Client: The target is a 4Fe-4S ferredoxin-type domain-containing protein: MKMAKYKLQADVKKCIGCHSCEIACKQEFHLPVGPMPIRVVKIGPRMINGGLRTDYVPVFCKHCEDAPCIRACPEHALYKRPDGIVMVNKEKCIGCQLCIDACPINAPQFNPELGKIELCNLCAHRIEKGEKPLCVLVCPARCLYFGETTEVNKKMQEIKVKDVFNFK

The starting nanobody, numbered sequentially along its chain, is: QVQLQESGGGLVQAGGSLRLSCAASGRTDSIKRIAWFRQTPGKEREFVAAIYWIDGTPLYADSVKGRLTISRGNAKNTVSLQMNVLKPDDTAVYYCAALGRDGHLYDLYWGQGTQVTVSS

Co-folded model of the target and the binder:
């Protein structure tokens, strides 16, 4: 199994629910009201240990190795680059939205102005210039990690170990 | 695996109506959605309508809103596409497709198609 070259990952515990990532992404790609290739999902409020707790989860395309959205696309509008980034060819997209249903986290988003699908592409135009995705740069909580897959995996493992053993 | 068979195509005069049916067999409990597409020779395939298998919630392409109705059929494991006020531009081969679950992945399964011809 060949891993994708790049990875974007959230440390959900750090997300403060400010929605800056959503706004930056929509502005960078000139998106209308509706589609959000990265979106912050509110979970709660719920009762935990006698107190109310609300959590925020940034949700975005995981650029899966075996991408269900690609398998579900009747026009092959969704495709994978050699580096593993899943892209949308909007000229081929016919707006059937089957890819949204096929994705377990509903990462593809419908753009009603175009009748086409929008999807996080890891800001391909930026990373090709050695820059980071905008959502990473604007996050005030620094909860989004981007880089080569092995480096991101190592960082996320380190964070998990620190959390379990209560290091600071 | 899901198998699909369309029926109900034929020749109809402009302004007429036709009801297409899509019958599903095989692992029909794995179906999440059934969709209708159509294709005229020499043109790209066009999305027509889709329906959620479990609750019948429909989705329509803008080009067909108000004239076509997708619903669960009367027969078990069928989906119906009611086509009203037909125009010559509706002439096409109509295909149903099923988005079906195989483990934790989804695949798209196609029928063979049924011809609809609308004469003026």
């Amino acid at each position: 199994m060949k891993m994708a070259k790049y990875k974007l990952q959230a440390d959900v515990k750090k997300c403060i629910g400010c929605h800056s990532c959503e706004i930056a992404c929509k502005q960078e790609f000139h998106l209308p009201v509706g589609p959000m290739p990265i979106r912050v999902v509110k979970i709660g409020p719920r009762m935990i240990n006698g107190g109310l707790r609300t959590d925020y989860v940034p949700v975005f395309c995981k650029h899966c190795e075996d991408a269900p959205c690609i398998r579900a696309c009747p026009e092959h509008a969704l495709y994978k680059r050699p580096d593993g980034i899943v892209m949308v060819n909007k000229e081929k997209c016919i707006g059937c939205q089957l890819c949204i249903d096929a994705c377990p986290i509903n990462a593809p988003q419908f753009n009603p102005e175009l009748g086409k699908i929008e999807l996080c592409n890891l800001c391909a135009h930026r990373i090709e210039k050695g820059e980071k995705p905008l959502c990473v740069l604007v996050c005030p909580a620094r909860c989004l990690y981007f880089g080569e897959t092995t480096e991101v995996n190592k960082k996320m493992q380190e964070i998990k170990v620190k959390d379990v053993f209560n290091f600071k | 695996q899901v198998q699909l068979q369309e029926s109900g195509g034929g020749l109809v005069q402009a302004g007429g109506s036709l009801r297409l049916s899509c019958a599903a067999s095989g692992r029909t409990d794995s179906i999440k959605r059934i969709a209708w597409f159509r294709q005229t020779p020499g043109k790209e395939r066009e999305f027509v309508a889709a329906i959620y298998w479990i609750d019948g919630t429909p989705l329509y392409a803008d080009s067909v809103k108000g004239r076509l109705t997708i619903s669960r059929g009367n027969a078990k494991n069928t989906v119906s596409l009611q086509m009203n006020v037909l125009k010559p531009d509706d002439t096409a081969v109509y295909y149903c497709a099923a988005l079906g679950r195989d483990g934790h992945l989804y695949d798209l399964y196609w029928g063979q198609g049924t011809q609809v011809t609308v004469s003026s």

Consultant: All the structures and binding effects we discuss are computed predictions, not measurements.

Client: Say we put D107G into the binder. Is the prediction a gain, a loss or no real change in binding?

Consultant: No real change. D107, in CDR3, forms a salt bridge with target R71, while glycine makes no lasting contact. That bridge seems dispensable, and the starting design remains the parent.

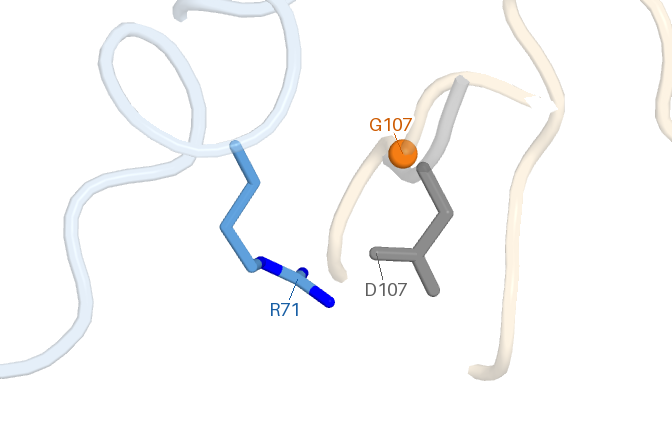
D107G beside target R71, with the old side chain gray, the new one orange and target residues blue. Each close-up shows one of several predicted models, with close polar atoms joined by dashes; the description keeps to bonds found in a majority of the models.

Client: Is R33Y expected to increase affinity?

Consultant: No, a large decrease is expected. R33, in CDR1, rests against target L98 and D101 and forms a salt bridge with D101. Tyrosine cannot supply that positive charge, and the variant has no reliable docked position.

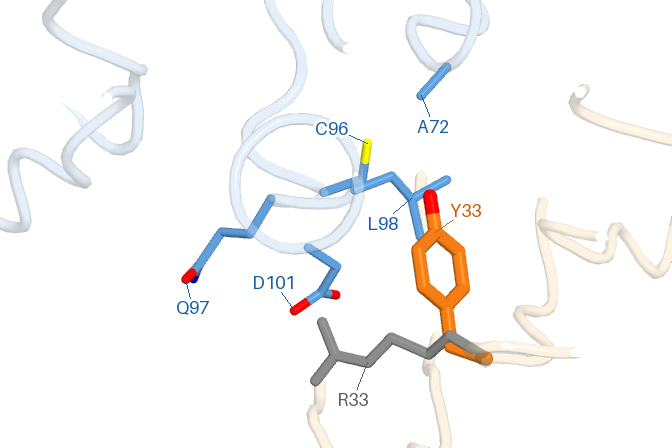
R33Y laid onto the parent's pose, near target L98 and D101.

Client: Assume L59F is introduced. Is binding predicted to drop?

Consultant: Yes, sharply. L59, in CDR2, lies against target Q97. With phenylalanine the complex becomes uncertain, perhaps because a rigid ring fits poorly there.

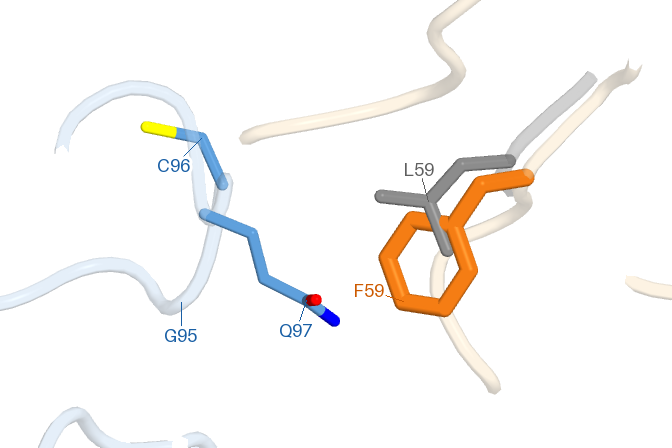
L59F near target G95, C96 and Q97.

Client: Is the L108P variant a predicted upgrade or downgrade?

Consultant: A large downgrade. L108, in CDR3, covers a nonpolar patch of target A72, P74 and L98. Proline has less reach and constrains the backbone, either of which could explain why no convincing complex emerges.

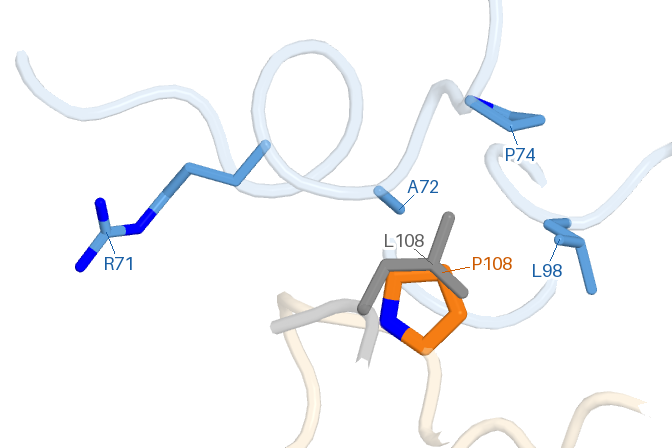
L108P near target A72, P74 and L98.

Client: What is predicted for R33I: gain, loss or no real change?

Consultant: A large loss, with no dependable binding mode. Isoleucine might suit target L98, but like tyrosine it cannot pair with target D101. Arginine's charge and reach both probably matter.

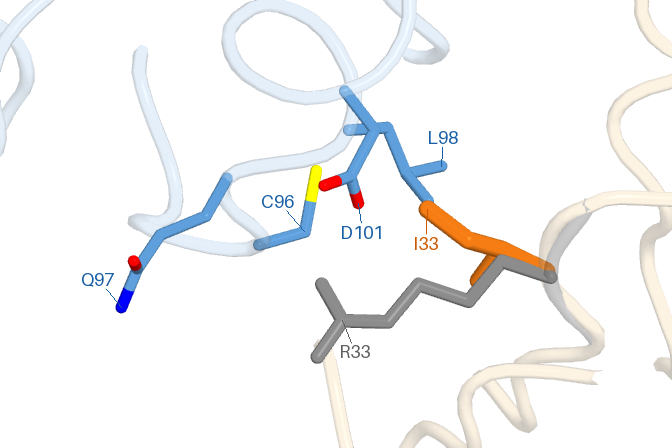
R33I laid onto the parent's pose, near target L98 and D101.

Client: Should we expect D107A to raise affinity?

Consultant: Yes, an increase is expected. Alanine gives up the salt bridge and only grazes target R71, but binder D102 now pairs with that arginine. Glycine brought no gain, so the methyl group may help settle the loop. This variant becomes the parent.

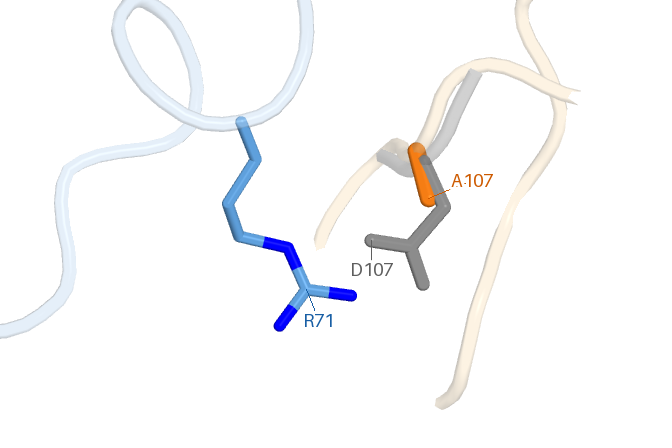
D107A beside target R71.

Client: With L99F, is binding predicted to fall?

Consultant: Yes, steeply. L99, in CDR3, nestles against target A72, D101 and A102. The larger ring may crowd that space, and the variant cannot be placed with confidence.

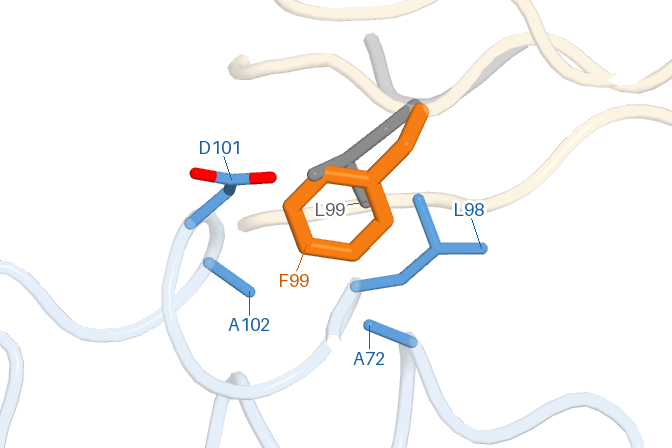
L99F laid onto the parent's pose, near target A72, D101 and A102.

Client: Does A107L come out as a predicted upgrade or downgrade?

Consultant: A downgrade. Leucine, like alanine, only brushes target R71. Meanwhile binder D102 loses its bridge to R71, and binder L105 leaves target P68, suggesting that the extra bulk shifts the loop.

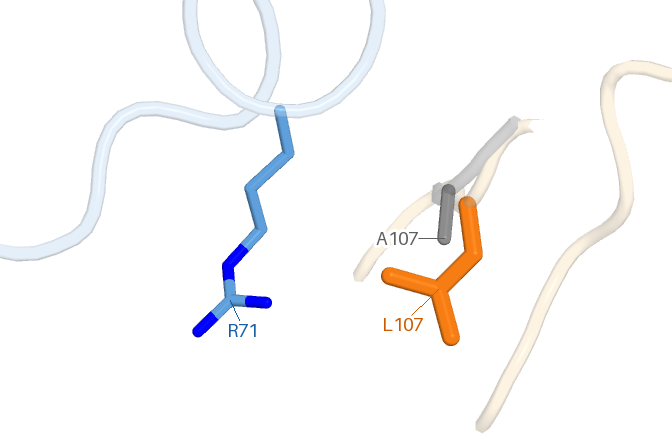
A107L beside target R71.

Client: Say we make L59Y. Predicted gain, loss or no real change?

Consultant: A large loss. Leucine's contact with target Q97 gives way to an unresolved binding mode. Tyrosine's hydroxyl offers no rescue over phenylalanine, which points to ring size or shape as the trouble.

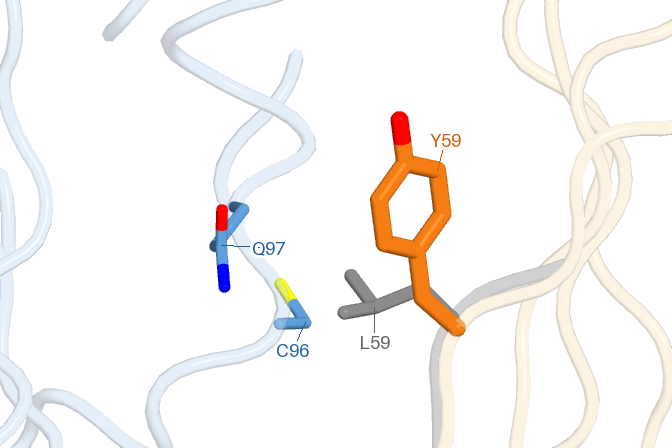
L59Y laid onto the parent's pose, near target C96 and Q97.

Client: Is Y52Q expected to improve affinity?

Consultant: No, a decrease is expected. Y52, in CDR2, both leans on target D101 and hydrogen-bonds to it. Glutamine hardly reaches it, and binder L105 also loses contact with target R71. The ring probably holds the hydrogen-bonding group where a flexible side chain cannot.

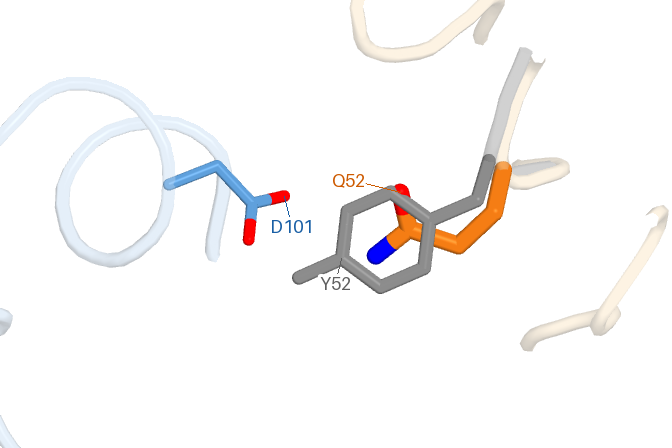
Y52Q beside target D101.

Client: Suppose we introduce L99V. Is binding predicted to weaken?

Consultant: Yes, greatly, and no trustworthy complex emerges. Valine may fall short of the target A72, D101 and A102 surface that leucine covers. With phenylalanine also disfavored, the fit looks exacting.

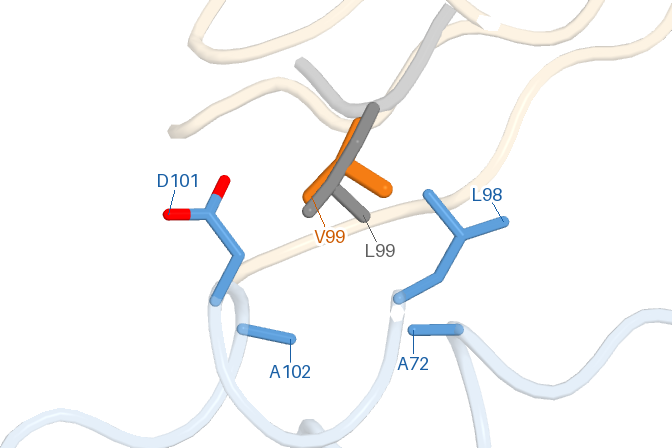
L99V near target A72, D101 and A102.

Client: For predicted binding, is Y106E an upgrade or a downgrade?

Consultant: A large downgrade. Y106, in CDR3, lies on target A102. Glutamate swaps that aromatic surface for a negative charge near target D101, a plausible reason why the docking becomes unreliable.

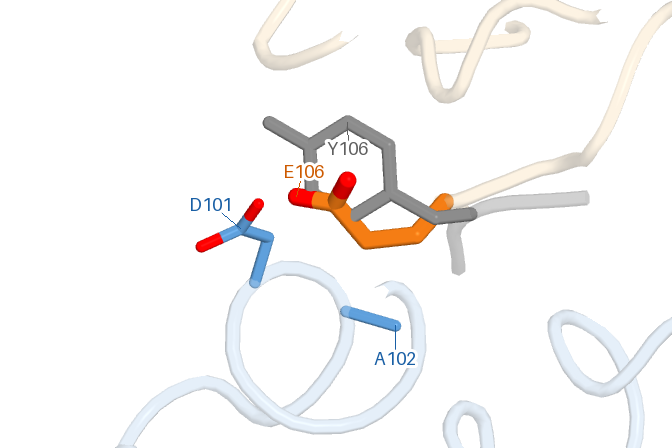
Y106E near target D101 and A102.

Client: And G100A: predicted gain, loss or no real change?

Consultant: A gain. Neither residue at this CDR3 position keeps hold of the target, so contacts don't explain it. Alanine may reduce the loop's flexibility. The substitution joins D107A in the parent.

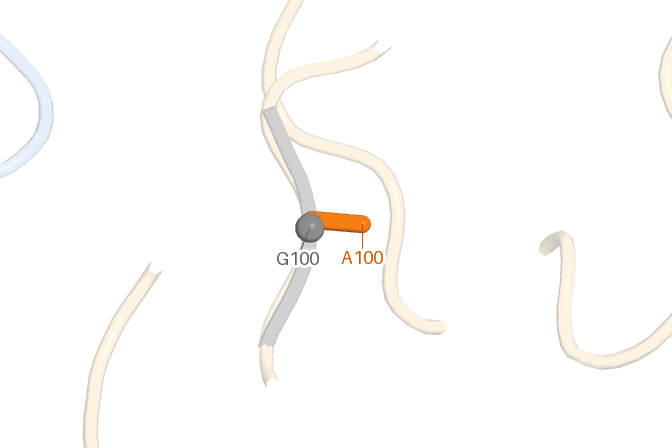
G100A, with no target residue close enough to be drawn.

Client: Is A35M expected to strengthen binding?

Consultant: No, a large decrease is expected. A35, in CDR1, sits against target L98. Methionine probably needs more room than is available, and the variant finds no clear placement.

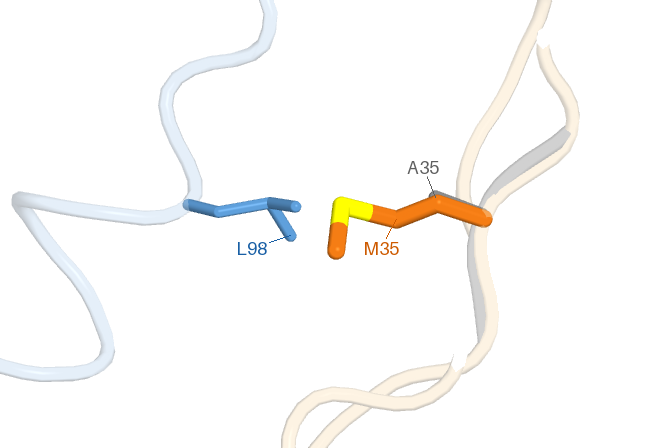
A35M laid onto the parent's pose, near target L98.

Client: If we introduce A107Y, is binding predicted to drop?

Consultant: Yes, heavily. Alanine's light touch on target R71 gives way to an uncertain complex. Together with leucine, this suggests that the position tolerates little bulk.

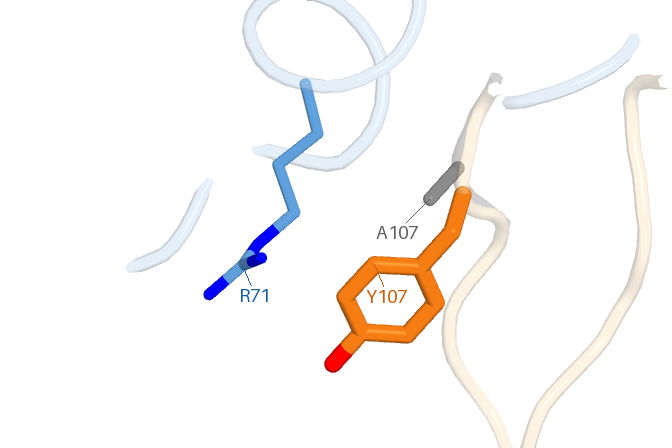
A107Y beside target R71.

Client: Is R101L a predicted upgrade or downgrade?

Consultant: An upgrade. Binder position 101, in CDR3, has no persistent target contact with either residue. However, binder R33 gains packing against target D101, and binder A107 against target R71, so the benefit may come indirectly through loop shape. R101L is carried into the parent.

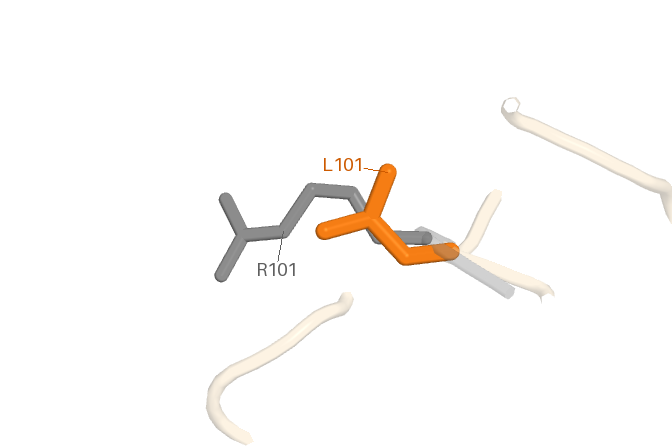
R101L, with no target residue close enough to be drawn.

Client: Say we engineer in K32S. Is a gain, a loss or no real change predicted?

Consultant: A large loss. K32, in CDR1, lies along target D101 and hydrogen-bonds to its backbone. Serine is uncharged and probably too short to do the same, and the binding mode becomes doubtful.

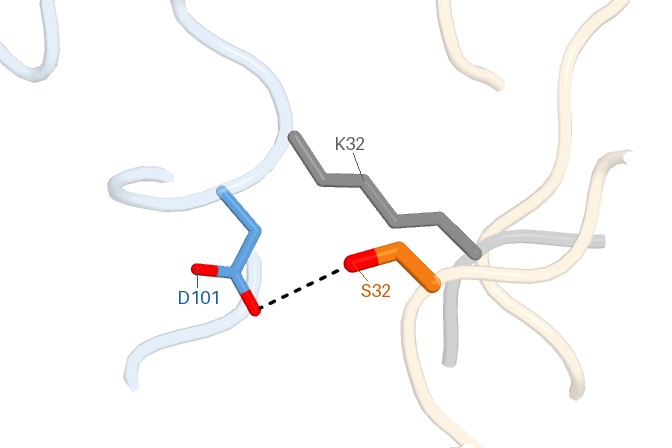
K32S beside target D101.

Client: Is L99I expected to increase affinity?

Consultant: No, a large decrease is expected. Isoleucine still meets target A72, D101 and A102 and adds L98, while binder R45 gains a hydrogen bond to the backbone of target P74. But three packing contacts go: binder R45 with target E75, binder Y52 with target D101, and binder L59 with target Q97. Branching nearer the backbone may nudge the whole binder out of register.

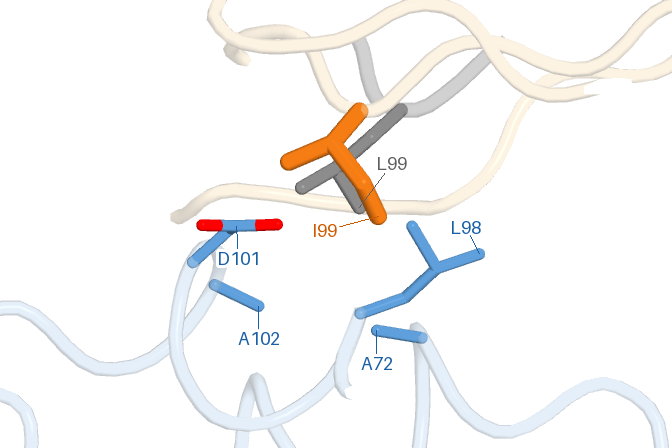
L99I near target A72, L98, D101 and A102.

Client: Which design is best overall?

Consultant: The one with G100A+R101L+D107A. It is predicted to bind far better than the starting design, though its modelled interface is only moderately confident.

Its sequence is: QVQLQESGGGLVQAGGSLRLSCAASGRTDSIKRIAWFRQTPGKEREFVAAIYWIDGTPLYADSVKGRLTISRGNAKNTVSLQMNVLKPDDTAVYYCAALALDGHLYALYWGQGTQVTVSS

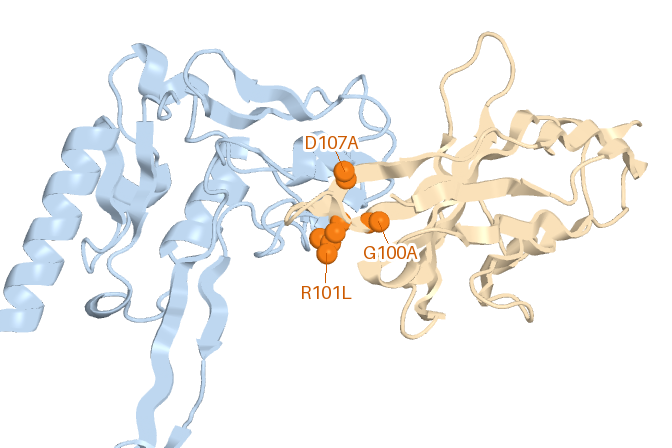
The final complex, with the target pale blue, the binder pale orange and the side chains of G100A+R101L+D107A as orange spheres.

Client: So what does this target want from a binder?

Consultant: The predictions favor surrounding target D101 with long, positive side chains at binder K32 and R33, plus the ring and hydroxyl of binder Y52. The target's nonpolar surface around A72, P74, L98 and A102 suits binder L99, Y106 and L108, with a small residue at binder 35. Position 99 prefers leucine even to isoleucine, and binder L59 suits target Q97 better than either aromatic tried.

The binder's framework also takes part, though no substitution tests it: F37, F47 and W110 cover the patch formed by target P74, I94, C96 and L98, and R45 pairs with target E75.

Near target R71, the predictions favor alanine at binder 107, with binder D102 supplying the salt bridge and binder L105 lying across target D66, P68 and R71. They also favor binder A100 and L101, which make no steady contact and may shape CDR3. They argue against bulk at binder 35, 59 or 107, proline at 108, glutamate at 106, and giving up the positive residues facing target D101.